Mutating an antibody Fv against a DUF3630 family protein

The target is a DUF3630 family protein from Chitinophagaceae.

Target sequence: MQTKNGYPEVVLAAPCESSFFYTTADWLRHEIGISFCNKEKQQNSIYWKFYFGTGIIVLKYDPSTGISLCPAQFANATIEEKAAFKMLTDTMEKANVLIS

Starting Fv, numbered sequentially along each chain: VH: QVQLVQSGAEVKKPGASVKVSCKAFGYTFTDYYMHWVRQAPGQGLEWVGWINARNGDTKYAQKFQGRVTMTRDTSISTAYMELSRLRSDDTAVYYCARALHPGDPDEMAVWGQGTMVTVSS VL: DIQMTQSPSSVSASVGDRVTIACRASQDIDHELNWYQQRPGKAPQLLIYAAFILHSGVPSRFSGSGSGTDFTLTINSLQPEDFATYYCQQYYSSATTFGGGTKLEIK

The two are predicted to dock like this:
């Protein structure tokens, strides 16, 4: 779950078309029951944030790296926010969503 | 059942104001954005704006900025759109439409029946 | 504002035909486009969101495709109830806008 940048990250898809991001977001809404509270775009990247437990999680897309989840504060995420992220990823493992 | 019920038809003179209501049923009113969209006779759809039912924040199309006010009353699950300084080209059917997803204004999934507003001298 | 241009403005087709309707954005909007159906005398209904995701209850003969600036709505086996006007809507910017509509007339 940890990346080289010192925060957890789960890859949901290898590099892909941005259409798969919207399918993934729709799946999170329907199967996990989240609601996106902030949506940002930067050139070719997409960053959609949602609350889960005590933390804010980002669903991110980049055409060169694919689709992933991480705490919205990245390296600045608190222990509580990292714990919320783990709860989310445990929930998703039950739903067999993880790619790696 | 999720439903939006709008106030009845209005006939106004140029220079007047109109306030259209939209009462929500069957869902948690404060969880969703409410859009307003109008359609002049024989014409296409035109977005007027949205209101966040939870906190009352609004966004208006630039064309209506300064003439439109959107409000809501959470105690009766009702959204309002008021358009002032009416002119004949404001004659249209005005729809309210609830967003598809909680906290997200991007789609217009549930529509009211429309309110005809006629502006004539 | 982002302008949305629909073509054609009207189309006539027969039951069973495959019909395509185009929508073009004045700038890249990724997949942030919705399609609506409006039957005569009725309120619009959400048909497709995110350019290609069918809204709940929409028949599978409807499909959406495209990204960036060029988008297409397709009806694969036209039915009598598909007589309607179709609108695209971008939500890429906070000031959302509709296309001018395409009227589908059944022969």

Every structure and every effect on binding described here is a computer prediction, not a measurement.

The starting Fv is our first reference, the design to beat, and its heavy Asp106, in CDR-H3, forms a salt bridge with target Lys39. Does heavy Asp106Gln compromise binding relative to the reference?

Prediction: Yes, modelled binding is weaker. The design has no reliable pose, but glutamine is neutral, so the missing charge pair is a plausible cause.

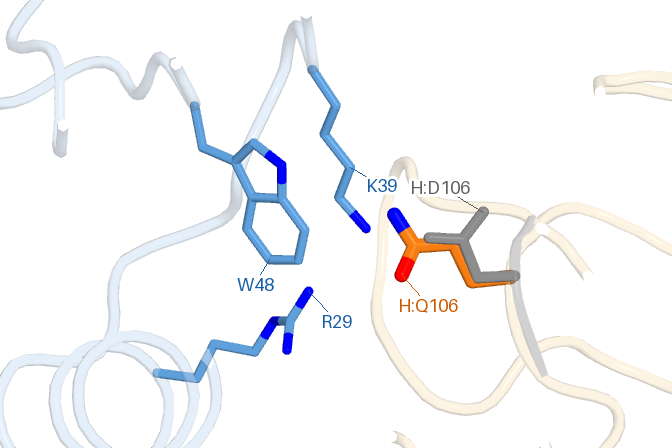
Heavy Asp106Gln is overlaid on the reference pose, with the old side chain in gray, the new one in orange and target Arg29, Lys39 and Trp48 in blue. These views use one predicted model apiece and draw its polar contacts as dashes; only those that persist from model to model count as bonds in the text.

In the same loop, heavy Asp104 makes salt bridges with target Arg29 and Lys39. Does binding get worse or better with heavy Asp104Lys?

Prediction: Much worse, most likely. The Fv cannot be placed with confidence. Reversing the charge probably turns attraction to these basic residues into repulsion.

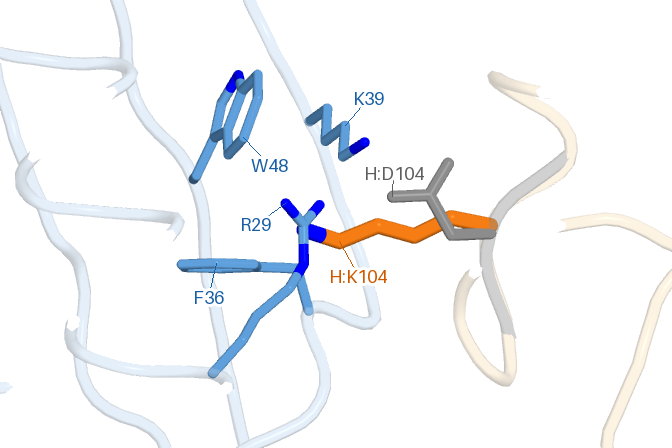
Heavy Asp104Lys is overlaid on the reference pose beside target Arg29, Phe36, Lys39 and Trp48.

Light His31, in CDR-L1, hydrogen-bonds to target Ser18 and rests against Ser18, Ser19 and Tyr22. Is light His31Val a gain-of-affinity mutation?

Prediction: No, predicted affinity falls sharply. No dependable pose emerges, though a short, branched valine seems a poor substitute for a flat ring that can also hydrogen-bond.

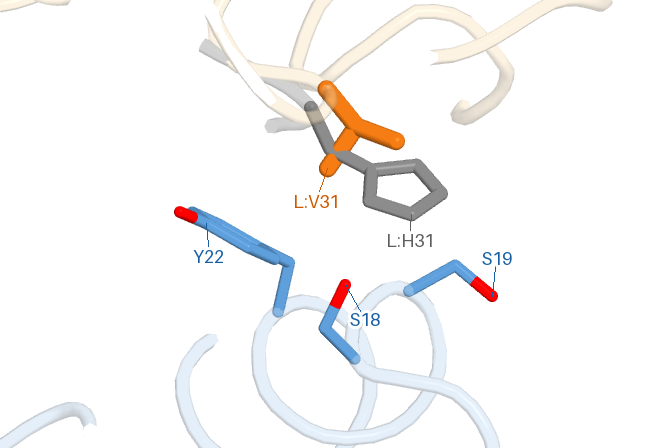
Light His31Val is shown with target Ser18, Ser19 and Tyr22.

Next door, light Asp30 hydrogen-bonds to target Ser18 and Tyr22. After light Asp30Tyr, does the Fv attach better than before?

Prediction: No, it is expected to attach less well. Its placement is uncertain. The bulky ring may be unable to reproduce the polar contacts of the small carboxylate.

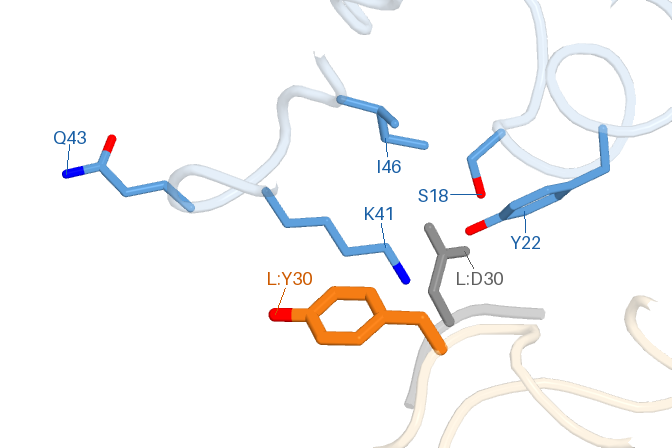
Light Asp30Tyr appears among target Ser18, Tyr22, Lys41, Gln43 and Ile46.

Back in CDR-H3, heavy Asp104 pairs with target Arg29 and Lys39. Does the Fv bind better with heavy Asp104Tyr?

Prediction: No, computed binding is far worse, and again there is no trustworthy pose. Since neutral tyrosine and positive lysine both do badly here, losing the small acidic side chain may be enough to explain the damage.

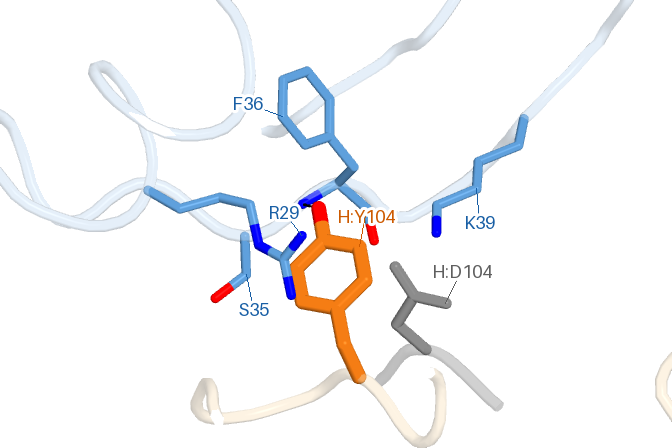
Heavy Asp104Tyr is drawn with target Arg29, Ser35, Phe36 and Lys39.

The ring of light His31 lies against target Ser18, Ser19 and Tyr22. If we swap in light His31Gly, does the Fv hold onto the target any differently?

Prediction: Yes, it is predicted to lose much of its hold. The bound arrangement is unclear. Glycine removes the side chain and may loosen the loop, and taken with valine, it suggests that this position needs to cover more surface.

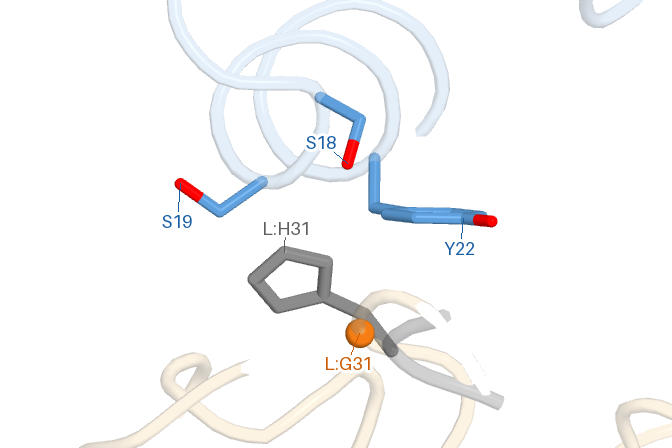
Light His31Gly is shown beside target Ser18, Ser19 and Tyr22.

The reference still has light His31, with its hydrogen bond to target Ser18 and its contacts with Ser19 and Tyr22. Does light His31Tyr compromise binding?

Prediction: No, it improves modelled binding, and this design becomes the reference. Tyrosine keeps the packing against target Ser18, Ser19 and Tyr22, and hydrogen-bonds to Glu17 instead of Ser18. Nearby, light Asp30 gains a salt bridge with target Lys41, while light Glu32 stops packing against that lysine. The larger ring probably covers this patch better.

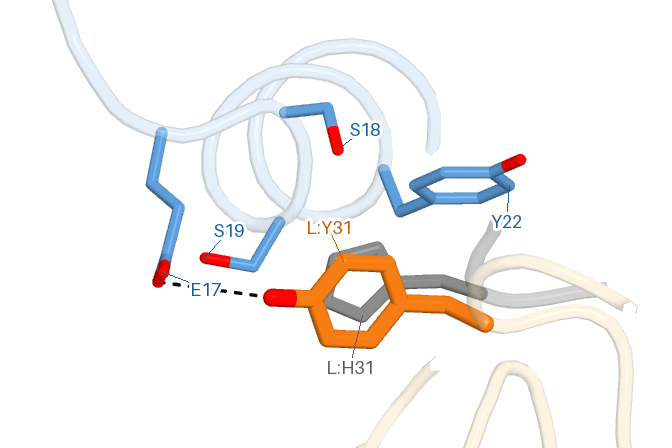
Light His31Tyr is shown with target Glu17, Ser18, Ser19 and Tyr22.

Light Glu32, also in CDR-L1, touches and hydrogen-bonds to target Tyr22 and forms a salt bridge with Lys41. Does binding get worse or better with light Glu32Leu?

Prediction: Better, most likely, so the mutation joins light Tyr31 in the reference. Leucine gives up the polar bonds and nestles against target Tyr22 and Trp48, whose aromatic rings plausibly prefer a hydrophobic neighbor to a charge.

Other contacts shift as well and may contribute. Heavy Glu107 gains a salt bridge with target Arg29, heavy His101 meets target His30, and light Asp30 packs against target Lys41. In exchange, heavy Asp104 loses its bridge to target Lys39, light Ala50 its contact with target Tyr22, and light Tyr31 its contact with target Ser18.

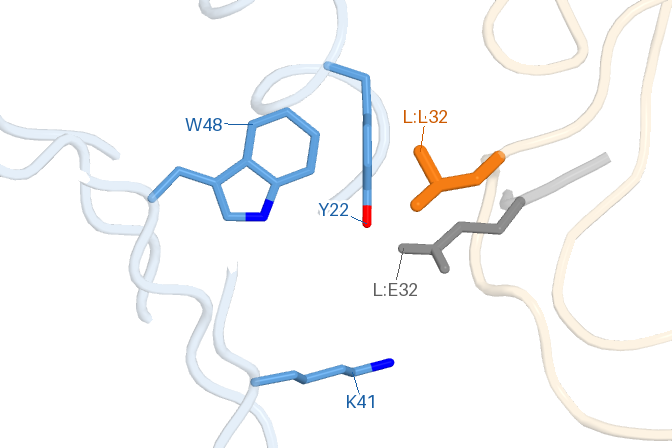
Light Glu32Leu appears with target Tyr22, Lys41 and Trp48.

Light Tyr49, a framework residue, leans on target Asp26 and hydrogen-bonds to it. Is light Tyr49Phe a gain-of-affinity mutation?

Prediction: No, it reduces predicted affinity. Phenylalanine still touches target Asp26 but has no hydroxyl to bond with it, which is the likely cost. Heavy His101 picks up a hydrogen bond to that aspartate, apparently without making up the difference, and light Ile53 loses contact with it.

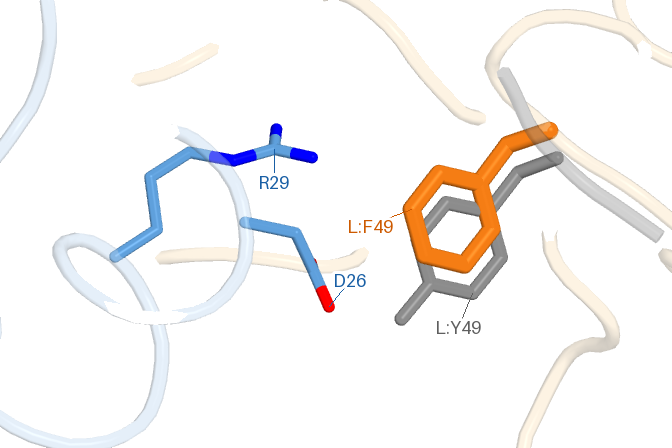
Light Tyr49Phe is drawn beside target Asp26 and Arg29.

Light Ile53, in CDR-L2, also sits against target Asp26. After light Ile53Tyr, does the Fv attach better than before?

Prediction: No, it is expected to attach far less well. The ring may be too large for the space, but without a reliable pose that remains a guess.

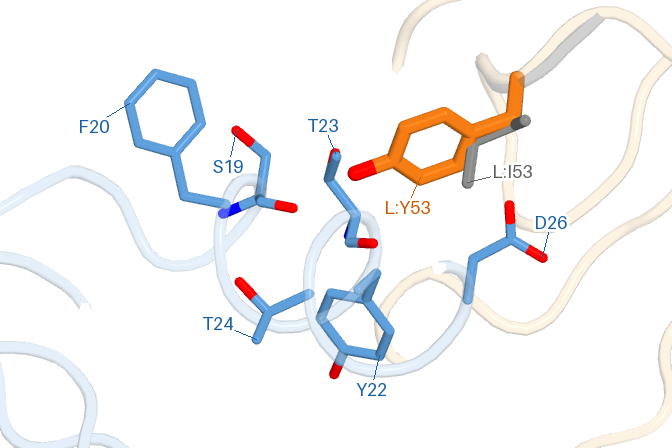
Light Ile53Tyr is overlaid on the reference pose near target Ser19, Tyr22, Thr23 and Asp26.

Light Tyr31 now rests on target Ser19 and Tyr22, with leucine as its neighbor in the loop. Does the Fv bind better with the reversion light Tyr31His?

Prediction: No, computed binding is worse. Histidine touches target Tyr22 but no longer Ser19, which supports the idea that tyrosine's extra reach matters.

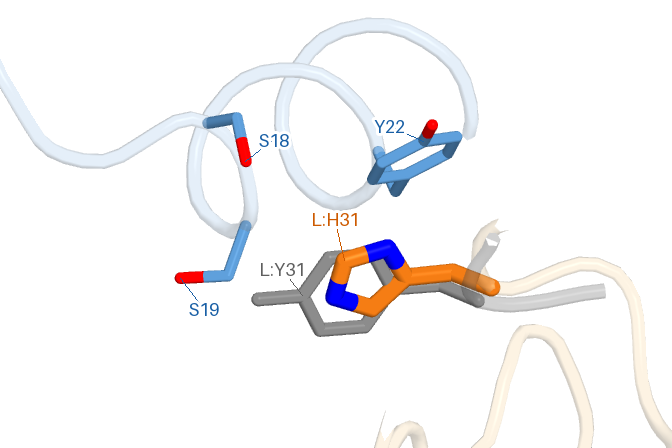
Light Tyr31His is shown with target Ser18, Ser19 and Tyr22.

From CDR-L2, light Phe52 also lies against target Ser19 and Tyr22. If we swap in light Phe52Leu, does the Fv hold on any differently?

Prediction: Yes, its modelled hold weakens. Leucine only grazes target Ser19 and misses Tyr22, so being hydrophobic does not seem to be enough here.

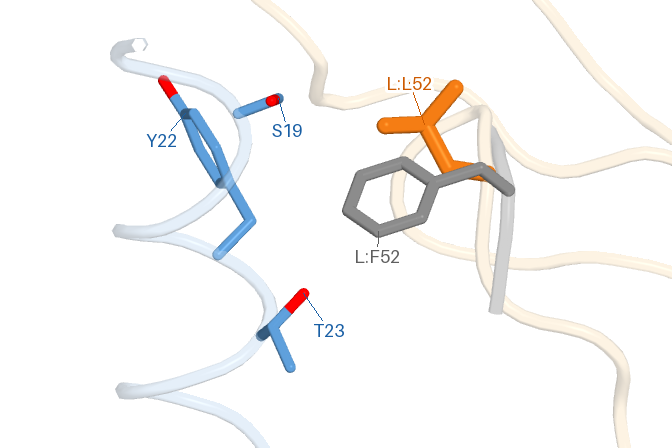
Light Phe52Leu appears beside target Ser19, Tyr22 and Thr23.

Heavy His101, in CDR-H3, packs against target Arg29 and His30. Does heavy His101Tyr compromise binding relative to the reference?

Prediction: No, it is a predicted improvement, and the new reference carries it along with light Tyr31 and Leu32. Tyrosine keeps those contacts and also reaches target Asp26, packing against it and forming a hydrogen bond. Heavy Asp106 adds a salt bridge with target Arg29. A long aromatic side chain tipped with a hydroxyl seems well suited to lying along this helix and meeting its carboxylate.

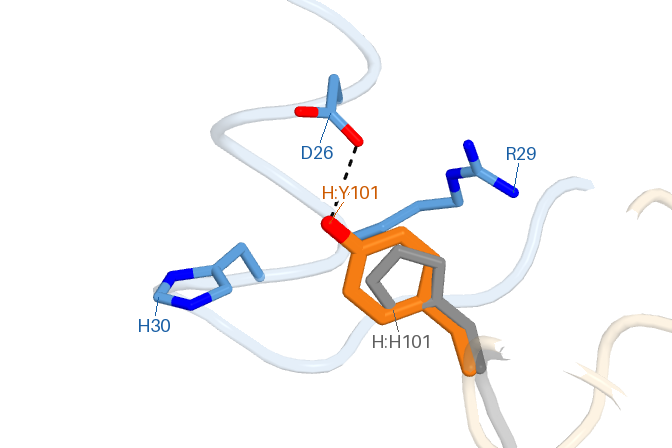
Heavy His101Tyr is shown with target Asp26, Arg29 and His30.

In this reference, light Phe52 still contacts target Ser19 and Tyr22. Does binding get worse or better with light Phe52Lys?

Prediction: Worse, most likely. Lysine just brushes target Ser19. It has length, but it makes no salt bridge and lacks the flat face that probably suits target Tyr22.

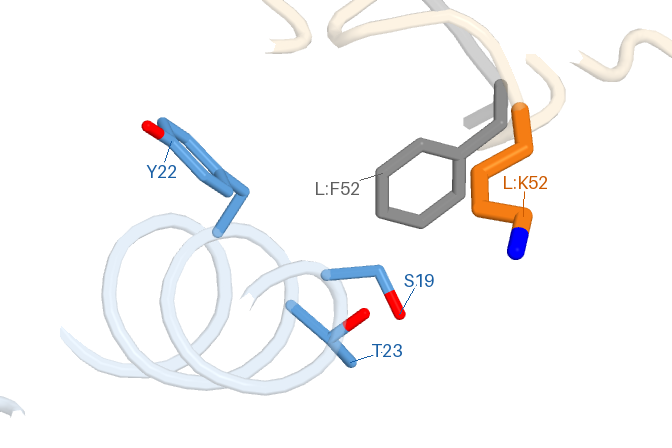
Light Phe52Lys is drawn with target Ser19, Tyr22 and Thr23.

Heavy Asp106 now forms salt bridges with target Arg29 and Lys39. In this setting, is heavy Asp106Gln a gain-of-affinity mutation?

Prediction: No, predicted affinity drops, as it does in the starting Fv. Glutamine hydrogen-bonds to target Lys39, but the salt bridges are gone. That suggests the charge matters beyond simple polarity.

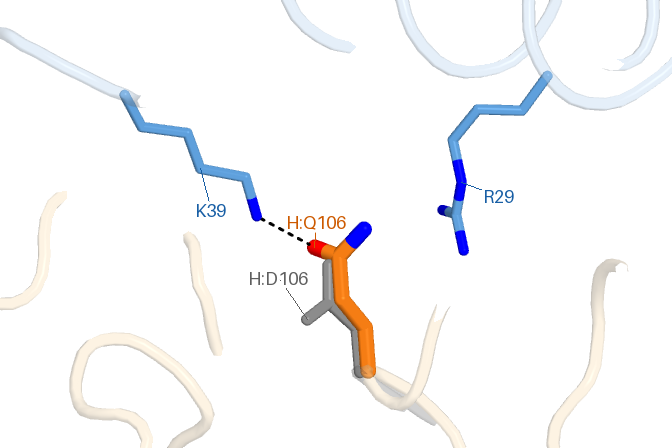
Heavy Asp106Gln appears beside target Arg29 and Lys39.

Heavy Tyr101 spans target Asp26, Arg29 and His30 and hydrogen-bonds to the aspartate. After heavy Tyr101Gln, does the Fv attach better than before?

Prediction: No, it is expected to attach much less well. Glutamine touches target Arg29 and hydrogen-bonds to His30, but loses Asp26, and heavy Asp106 loses its bridge to target Arg29. Light Asp30 gains packing and a hydrogen bond with target Tyr22, which apparently cannot offset the missing ring and hydroxyl.

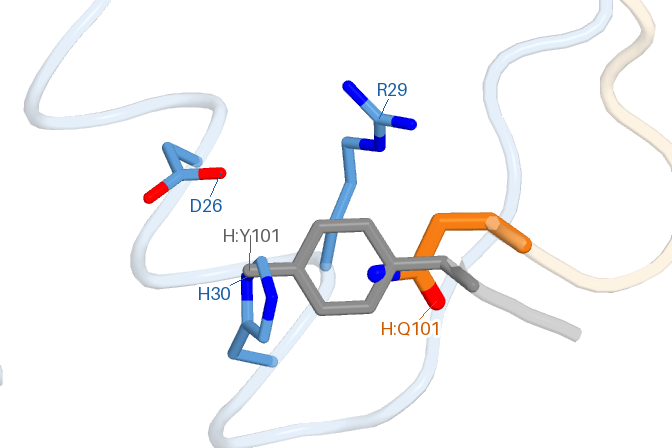
Heavy Tyr101Gln is shown with target Asp26, Arg29 and His30.

The ring of light Phe52 covers target Ser19 and Tyr22. Does the Fv bind better with light Phe52Ser?

Prediction: No, modelled binding is worse. Serine makes no lasting contact with the target. Leucine, lysine and serine differ widely, yet all lose target Tyr22, which points to aromatic packing as phenylalanine's contribution.

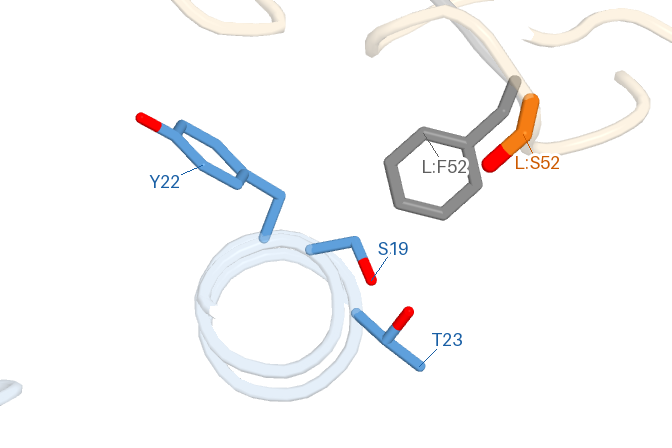
Light Phe52Ser is drawn near target Ser19, Tyr22 and Thr23.

Light Tyr31 shares that patch, resting on target Ser19 and Tyr22. If we swap in light Tyr31Glu, does the Fv hold on any differently?

Prediction: Yes, its computed hold is weaker. Glutamate touches and hydrogen-bonds to target Tyr22 and forms a salt bridge with Lys41, but loses Ser19. The new polar bonds may not repay the lost ring packing and the cost of stripping water from a charge.

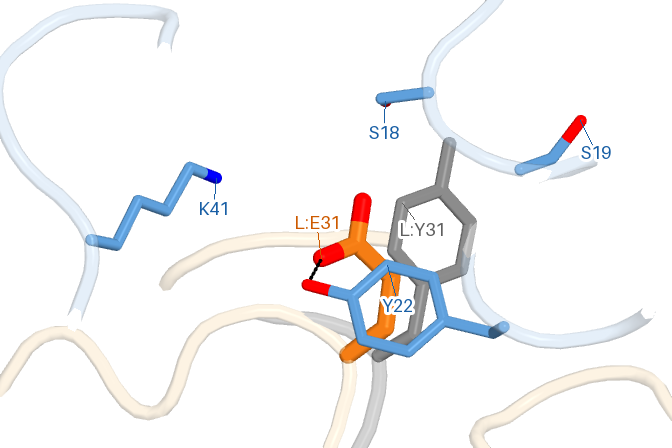
Light Tyr31Glu appears with target Ser18, Ser19, Tyr22 and Lys41.

The best design overall is light His31Tyr + light Glu32Leu + heavy His101Tyr. It is predicted to bind far better than the starting Fv, and its interface is modelled with confidence.

Its sequence is: VH: QVQLVQSGAEVKKPGASVKVSCKAFGYTFTDYYMHWVRQAPGQGLEWVGWINARNGDTKYAQKFQGRVTMTRDTSISTAYMELSRLRSDDTAVYYCARALYPGDPDEMAVWGQGTMVTVSS VL: DIQMTQSPSSVSASVGDRVTIACRASQDIDYLLNWYQQRPGKAPQLLIYAAFILHSGVPSRFSGSGSGTDFTLTINSLQPEDFATYYCQQYYSSATTFGGGTKLEIK

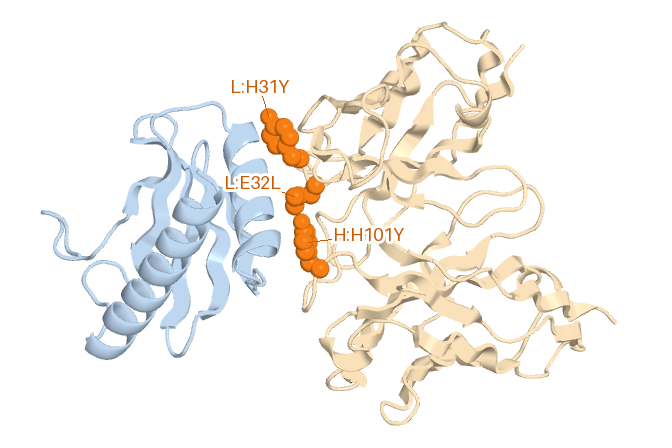
The whole final complex has the target in pale blue, the Fv in pale orange and the mutated side chains as orange spheres.

On the heavy chain, the predictions favor an acidic CDR-H3 facing the target's basic residues. Heavy Asp104, Asp106 and Glu107 all pair with target Arg29, and heavy Asp106 also reaches target Lys39. Tyrosine is the preferred residue tried at heavy 101, where it lies along target Asp26, Arg29 and His30. Both it and light Tyr49 hydrogen-bond to target Asp26, with light Ile53 packed alongside.

On the light chain, the predictions favor aromatic rings over target Ser19 and Tyr22, supplied by light Tyr31 and Phe52, and a hydrophobic light Leu32 against target Tyr22 and Trp48. Light Asp30 provides the acidic partner for target Lys41.

They argue against removing the charge at heavy 104 or 106, giving up the ring at heavy 101, light 31 or light 52, dropping the hydroxyl at light 49, and putting a bulky tyrosine at light 30 or 53. Around target Tyr22, a salt bridge is no guarantee of better predicted binding: at both light 31 and light 32, a glutamate that forms one does worse than an uncharged side chain that packs well.